Design review of a minibinder against an Actinomycetes DUF86 domain-containing protein

Target sequence: MSRSVRDRLRDIQTAIGKVYEYRRSLVGPHADMALSAVLREIGVIGEAVNSLPEWATTQRSEIPWRQIAAMRNFLVHEYFNIDASVVEDVIVNDLDPLAVAVEAILANVGDSADPPDI

Starting binder, 90 residues: MSKKEKKKKLLKKIVKAAWKEIKKEMLKPGPESNWSKLLALRITYEAADKILKEETGKDVDNLTDGDLKKIKKKSLKEAKKKAKKFLAEQ

The site was a mostly helical surface where target Ile42, Ile68, Met71, Phe74, Val86 and Val90 formed a hydrophobic patch, bordered by Gln67 and the acidic Asp83, Asp89 and Asp94. The starting binder laid its second helix across this patch, with further contacts from the preceding loop and from helices 1 and 3. All structures and outcomes here were computed, and no affinity was measured. Each variant was compared with the baseline, the best design up to that point, and every mutation was in the binder.

1. Tyr45 in helix 2, which rested against target Asn81, was mutated to Ser. Introduced into the binder, this mutation gave a predicted affinity that was conserved, and the baseline stayed. Ser45 touched target Phe80 instead, suggesting that this position did not need an aromatic ring.

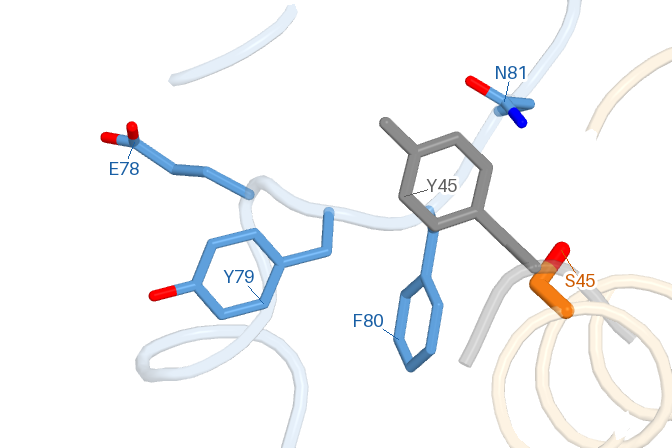
Tyr45 to Ser, with the old side chain in gray, the new one in orange, and target Glu78, Tyr79, Phe80 and Asn81 in blue. Throughout, dashed lines are the polar contacts of just the one model drawn; the text follows the consensus of the predictions, so the two can differ.

2. The binder was altered by Leu39 to Phe, where helix 2 met target Ala70, Met71 and Phe74. Its modelled grip was kept as it was, and Leu remained. Phe39 reached only Ala70 and Met71, so the extra hydrophobic bulk apparently found nothing more to fill.

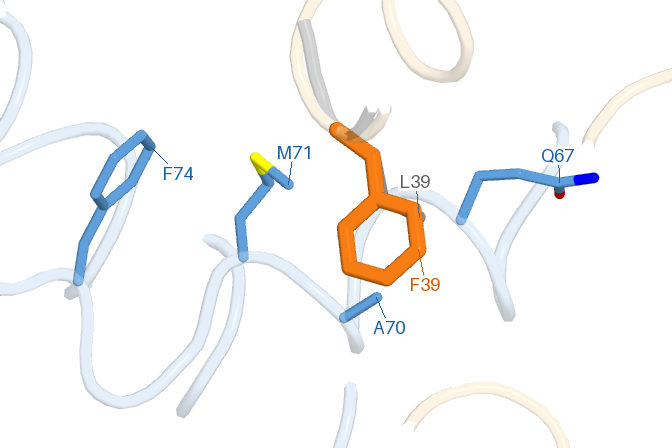
Leu39 to Phe beside target Gln67, Ala70, Met71 and Phe74.

3. Glu46 in helix 2 lay close to the like charge of target Glu78. When Glu46 to Ala was introduced, predicted binding improved, and this variant became the baseline. Ala46 only grazed target Phe74 and Val76, so the gain probably came from relieving repulsion between two carboxylates.

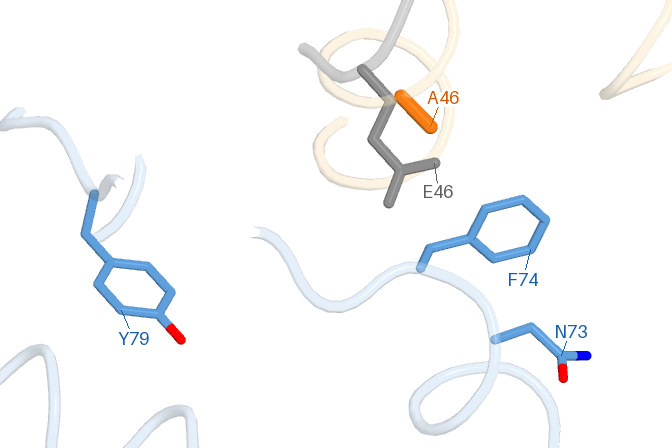
Glu46 to Ala near target Asn73, Phe74 and Tyr79.

4. Lys8 in helix 1, lying against target Phe80, was changed to Arg. Predicted binding with this mutation held, and it was not adopted. Arg8 met the same ring, consistent with one long, positive side chain standing in for another.

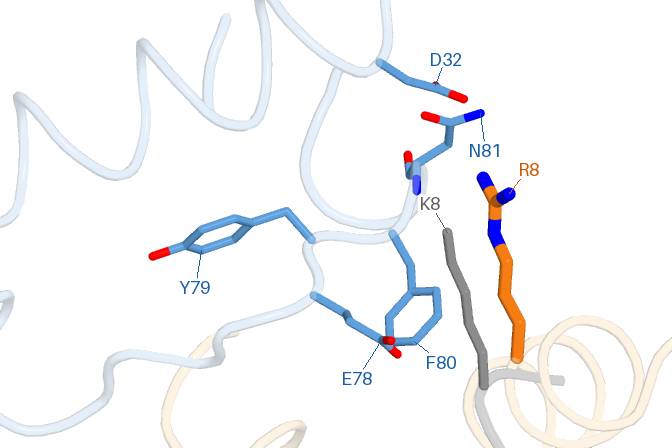
Lys8 to Arg with target Asp32, Glu78, Tyr79, Phe80 and Asn81.

5. Tyr45, now in contact with target Phe80 and Asp83, was cut back to Ala. The mutation left computed affinity about the same, and Tyr stayed. Ala45 merely brushed target Ile82, a second sign that the ring contributed little at this stage.

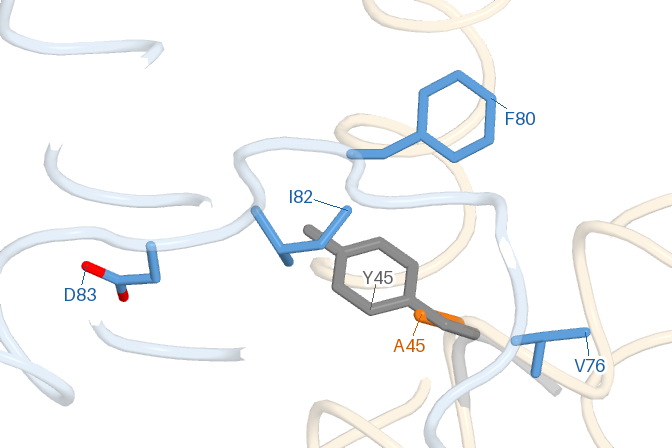
Tyr45 to Ala among target Val76, Phe80, Ile82 and Asp83.

6. The binder was altered by Arg42 to Ala in helix 2. The arginine had hydrogen-bonded to the backbone of target Phe74, touched Tyr79 and formed a salt bridge with Asp83. The predicted grip was essentially unchanged, and the baseline stood. Ala42 sat against Phe74, and new contacts elsewhere, including binder Leu38 with target Ile82, may have offset the losses.

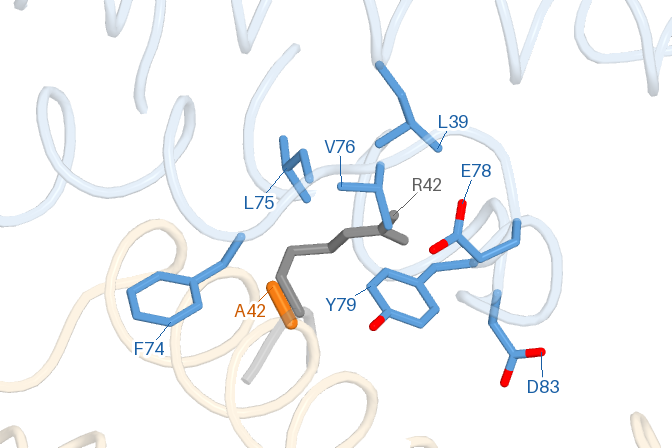
Arg42 to Ala with target Phe74, Glu78, Tyr79 and Asp83.

7. Ile43 to Leu and Tyr45 to His in helix 2 were combined with Phe86 to Leu and Glu89 to Tyr in helix 3. Ile43 had touched target Phe74, and Tyr45 target Phe80 and Asp83. Phe86 had met target Arg66, Gln67 and Ala70, while Glu89 skimmed Arg66. When the set was introduced, predicted binding weakened, and it was dropped. Leu43 kept Phe74, His45 moved to target Ile82, Leu86 kept only Ala70, and Tyr89 found no lasting partner. Thinner contact from helix 3 may have contributed, but no mutation was isolated.

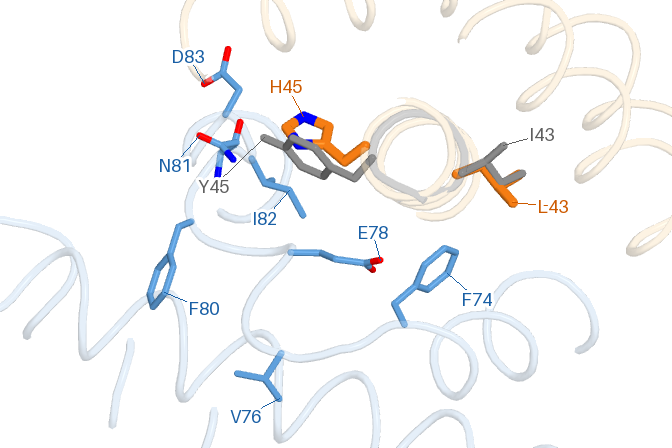
Tyr45 to His and Ile43 to Leu near target Phe74, Phe80, Ile82 and Asp83.

8. Leu41 in helix 2, which lay against target Ile82, Asp83 and Val86, was mutated to Asn. Modelled binding with this mutation improved, giving a new baseline. Asn41 hydrogen-bonded to both the backbone and side chain of Asp83 while still touching Val86. An amide of about leucine's size probably suited this polar rim because it could satisfy groups that a hydrocarbon could only cover.

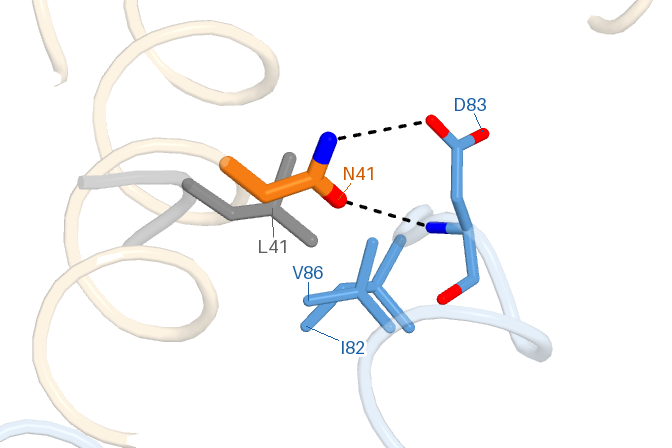
Leu41 to Asn beside target Ile82, Asp83 and Val86.

9. Asn34 to Ser, Ser36 to Lys and Leu39 to Asp, all in helix 2, came with Phe86 to Leu. Asn34 had touched target Asp89 and Val90 and hydrogen-bonded to Asp94. Ser36 had grazed target Gln67, Leu39 had met target Met71, and Phe86 target Ala70. Together the mutations gave an improved predicted affinity, and all were carried forward. Ser34 added a backbone hydrogen bond to Asp94, Lys36 settled against Gln67, Asp39 kept Met71, and Leu86 had no steady contact. Binder Lys37 also gained a salt bridge with target Asp89. Better polar pairing near the start of helix 2 was a plausible cause, though the credit belonged to the group.

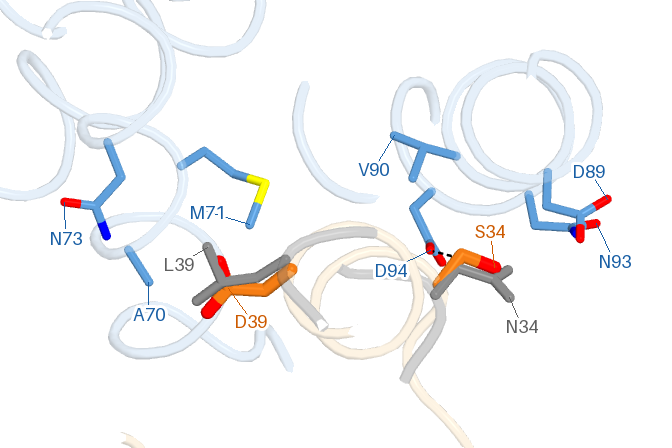
Asn34 to Ser and Leu39 to Asp with target Ala70, Met71, Asp89, Val90 and Asp94.

10. The binder was altered by Lys4 to Glu in helix 1, Glu32 to Val in the loop, and Ser34 to Gly and Ile51 to Lys in helix 2. Ser34 had engaged target Asp89, Val90 and Asp94, Lys4 had brushed target Tyr79, and the others had no regular partner. The modelled grip was greatly loosened, and the set was discarded. Gly34 kept only the backbone bond to Asp94, and the other new residues made no stable contact. Glycine may have cost both a side-chain bond and helix stability, although the accompanying charge changes could also have mattered.

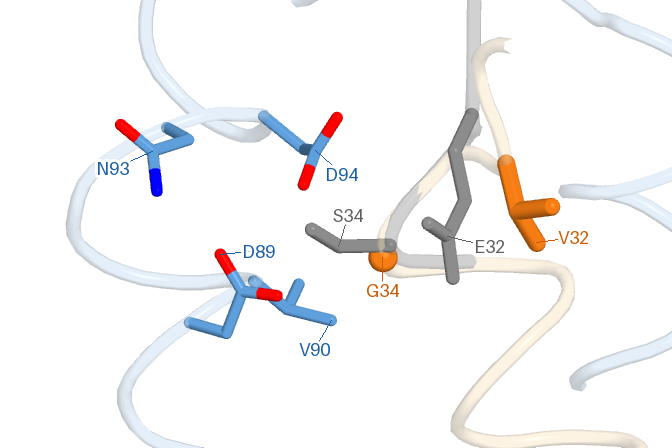
Ser34 to Gly and Glu32 to Val with target Asp89, Val90, Asn93 and Asp94.

11. Trp35 in helix 2 nestled among target Gln67, Ile68, Met71, Val90, Asp94, Leu95 and Leu98. When Trp35 to Met was introduced, predicted binding weakened sharply, so Trp stayed. Met35 no longer reached Gln67, Leu95 or Leu98, and binder Ser34 lost its hydrogen bonds to Asp94. A slim, flexible chain probably could not fill the space occupied by the broad indole.

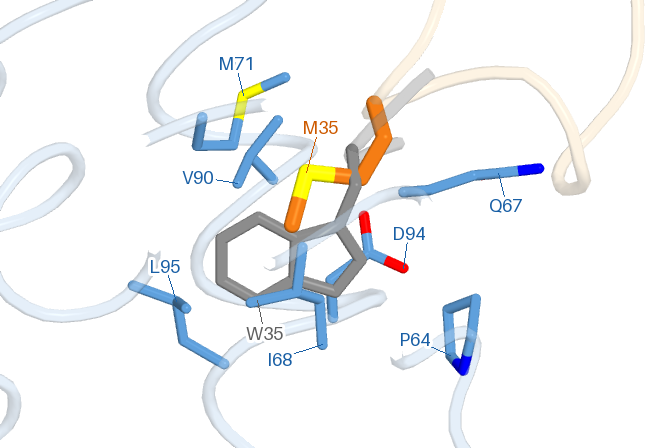
Trp35 to Met among target Ile68, Met71, Val90, Asp94 and Leu95.

12. Leu38 in helix 2, surrounded by target Ile42, Met71, Phe74, Ile82, Val86 and Val90, was mutated to Pro. Computed binding worsened greatly, and Leu was retained. The variant could not be placed reliably on the target, leaving its contacts unknown. Proline lacks the backbone NH that a helix uses, so it likely distorted the helix as well as removing a hydrophobic anchor.

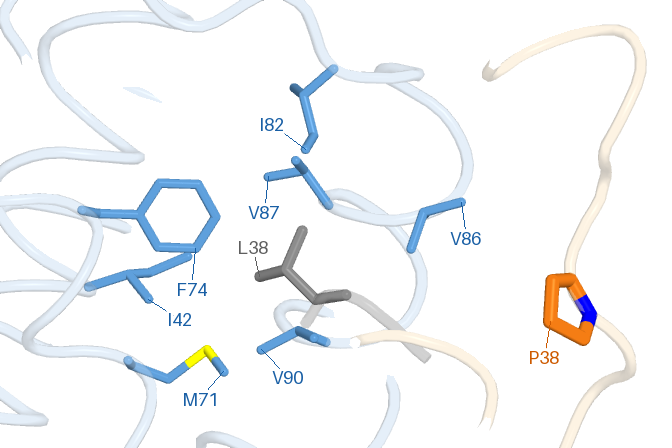
Leu38 to Pro, laid onto the earlier design's pose, with target Ile42, Met71, Phe74, Ile82, Val86 and Val90.

13. Ser34 to His, Trp35 to Leu, Lys36 to Ser and Lys37 to Arg changed a continuous stretch of helix 2. The old residues had engaged, in order, target Asp94, the hydrophobic patch, Gln67 and Asp89. The mutations gave a severely compromised predicted affinity and were not kept. No dependable binding pose emerged. Losing the indole was a likely contributor, given variant 11, but its effect could not be separated from the rest.

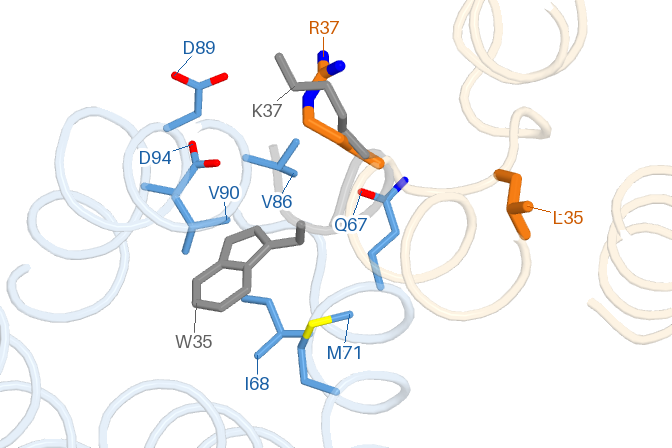
Trp35 to Leu and Lys37 to Arg, superimposed on the earlier design's pose, with target Ile68, Met71, Val86, Asp89 and Val90.

14. The binder was altered by Lys36 to Gln, replacing a side chain that leaned on target Gln67. Its predicted grip was loosened, and Lys stayed. Gln36 hardly reached Gln67, and binder Lys37 lost target Val86 and Asp89. Lysine's reach and positive charge may have helped seat this turn on an acidic site.

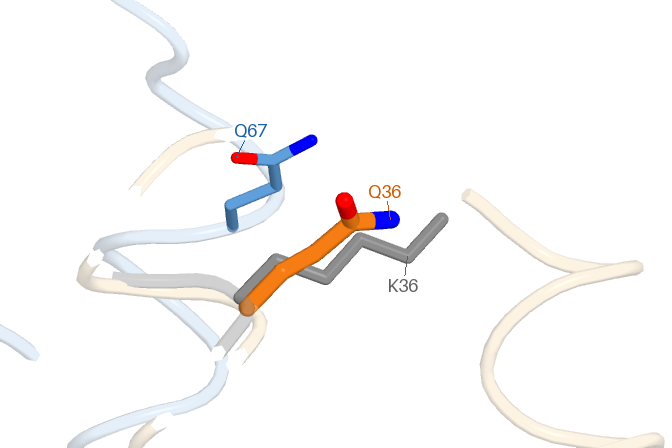
Lys36 to Gln beside target Gln67.

15. Arg42 by now lay against target Asn73 and Phe74. When Arg42 to Trp was introduced, modelled binding weakened, and the baseline was unchanged. Trp42 kept both partners and added target His77, so the contacts did not explain the loss. Since Ala had been tolerated in an earlier baseline, rigid bulk was a possible cause.

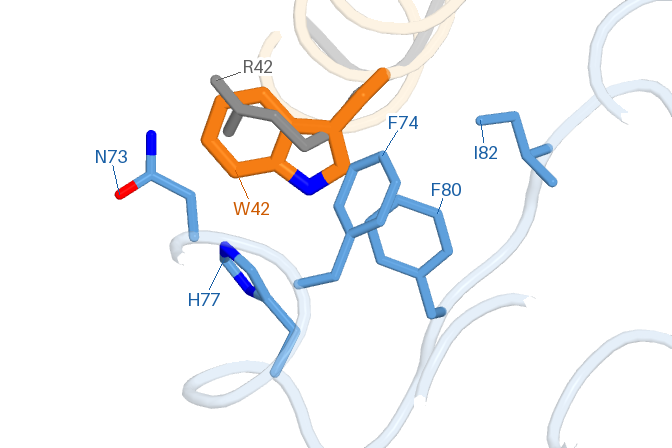
Arg42 to Trp near target Asn73, Phe74 and His77.

16. Lys37, which touched target Val86 and formed a salt bridge with Asp89, was mutated to Phe. Predicted binding with this mutation worsened, and it was set aside. Phe37 only skimmed Val86. Lysine probably fitted better because it offered both a hydrocarbon stem for the valine and a charged tip for the aspartate.

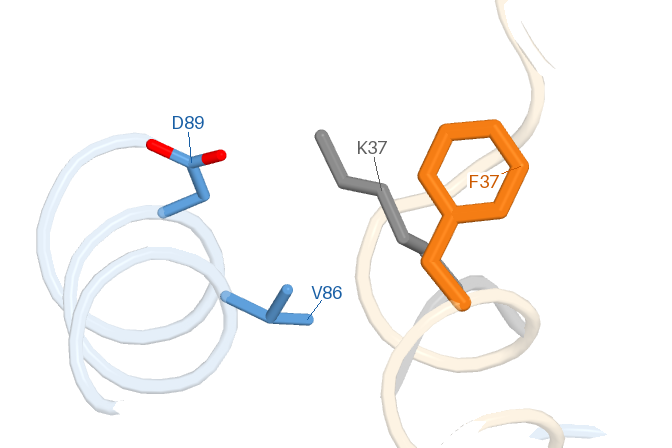
Lys37 to Phe beside target Val86 and Asp89.

17. Lys8 to Arg, Ser34 to Gly, Lys36 to Ile and Asn41 to Trp were made together. Lys8 had paired with target Asp32, Lys36 had touched target Gln67, and Ser34 and Asn41 had hydrogen-bonded to target Asp94 and Asp83, respectively. The combination gave a reduced computed affinity and was not adopted. Arg8 moved to target Phe80, Gly34 kept only its backbone bond, and Ile36 still met Gln67. Trp41 exchanged the Asp83 bonds for contact with target Phe74, Tyr79, Phe80 and Ile82. Lost pairing with the aspartates plausibly outweighed the new packing, though no single mutation could be blamed.

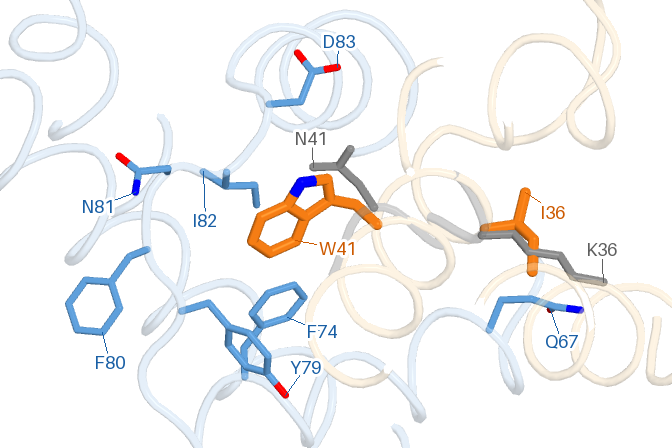
Asn41 to Trp and Lys36 to Ile with target Gln67, Phe74, Tyr79, Phe80, Ile82 and Asp83.

The best design overall was variant 9, carrying Asn34 to Ser, Ser36 to Lys, Leu39 to Asp, Leu41 to Asn, Glu46 to Ala and Phe86 to Leu. It was predicted to bind far better than the starting binder, with a confidently modelled interface.

Final sequence: MSKKEKKKKLLKKIVKAAWKEIKKEMLKPGPESSWKKLDANRITYAAADKILKEETGKDVDNLTDGDLKKIKKKSLKEAKKKAKKLLAEQ

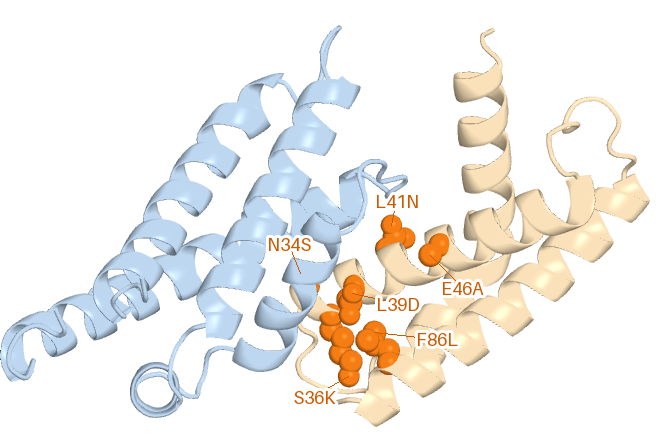
The whole final complex, with the target in pale blue, the binder in pale orange, and side chains that differ from the start as orange spheres.

The predictions favored a binder whose second helix set two large hydrophobic side chains, Trp35 and Leu38, into the patch around target Met71 and Val90. At the rim they favored polar partners: Asn41 for target Asp83, Lys37 for target Asp89, and Lys36 against target Gln67. A small hydrogen-bond donor at binder position 34 appeared to suit target Asp94, although that position was only changed in combinations. Binder position 46 did better small and neutral than acidic, while positions 39 and 45 tolerated varied side chains. The changes to avoid, by these predictions, were a smaller residue at 35, proline at 38, glutamine at 36, and an aromatic ring in place of the positive side chain at 37 or 42.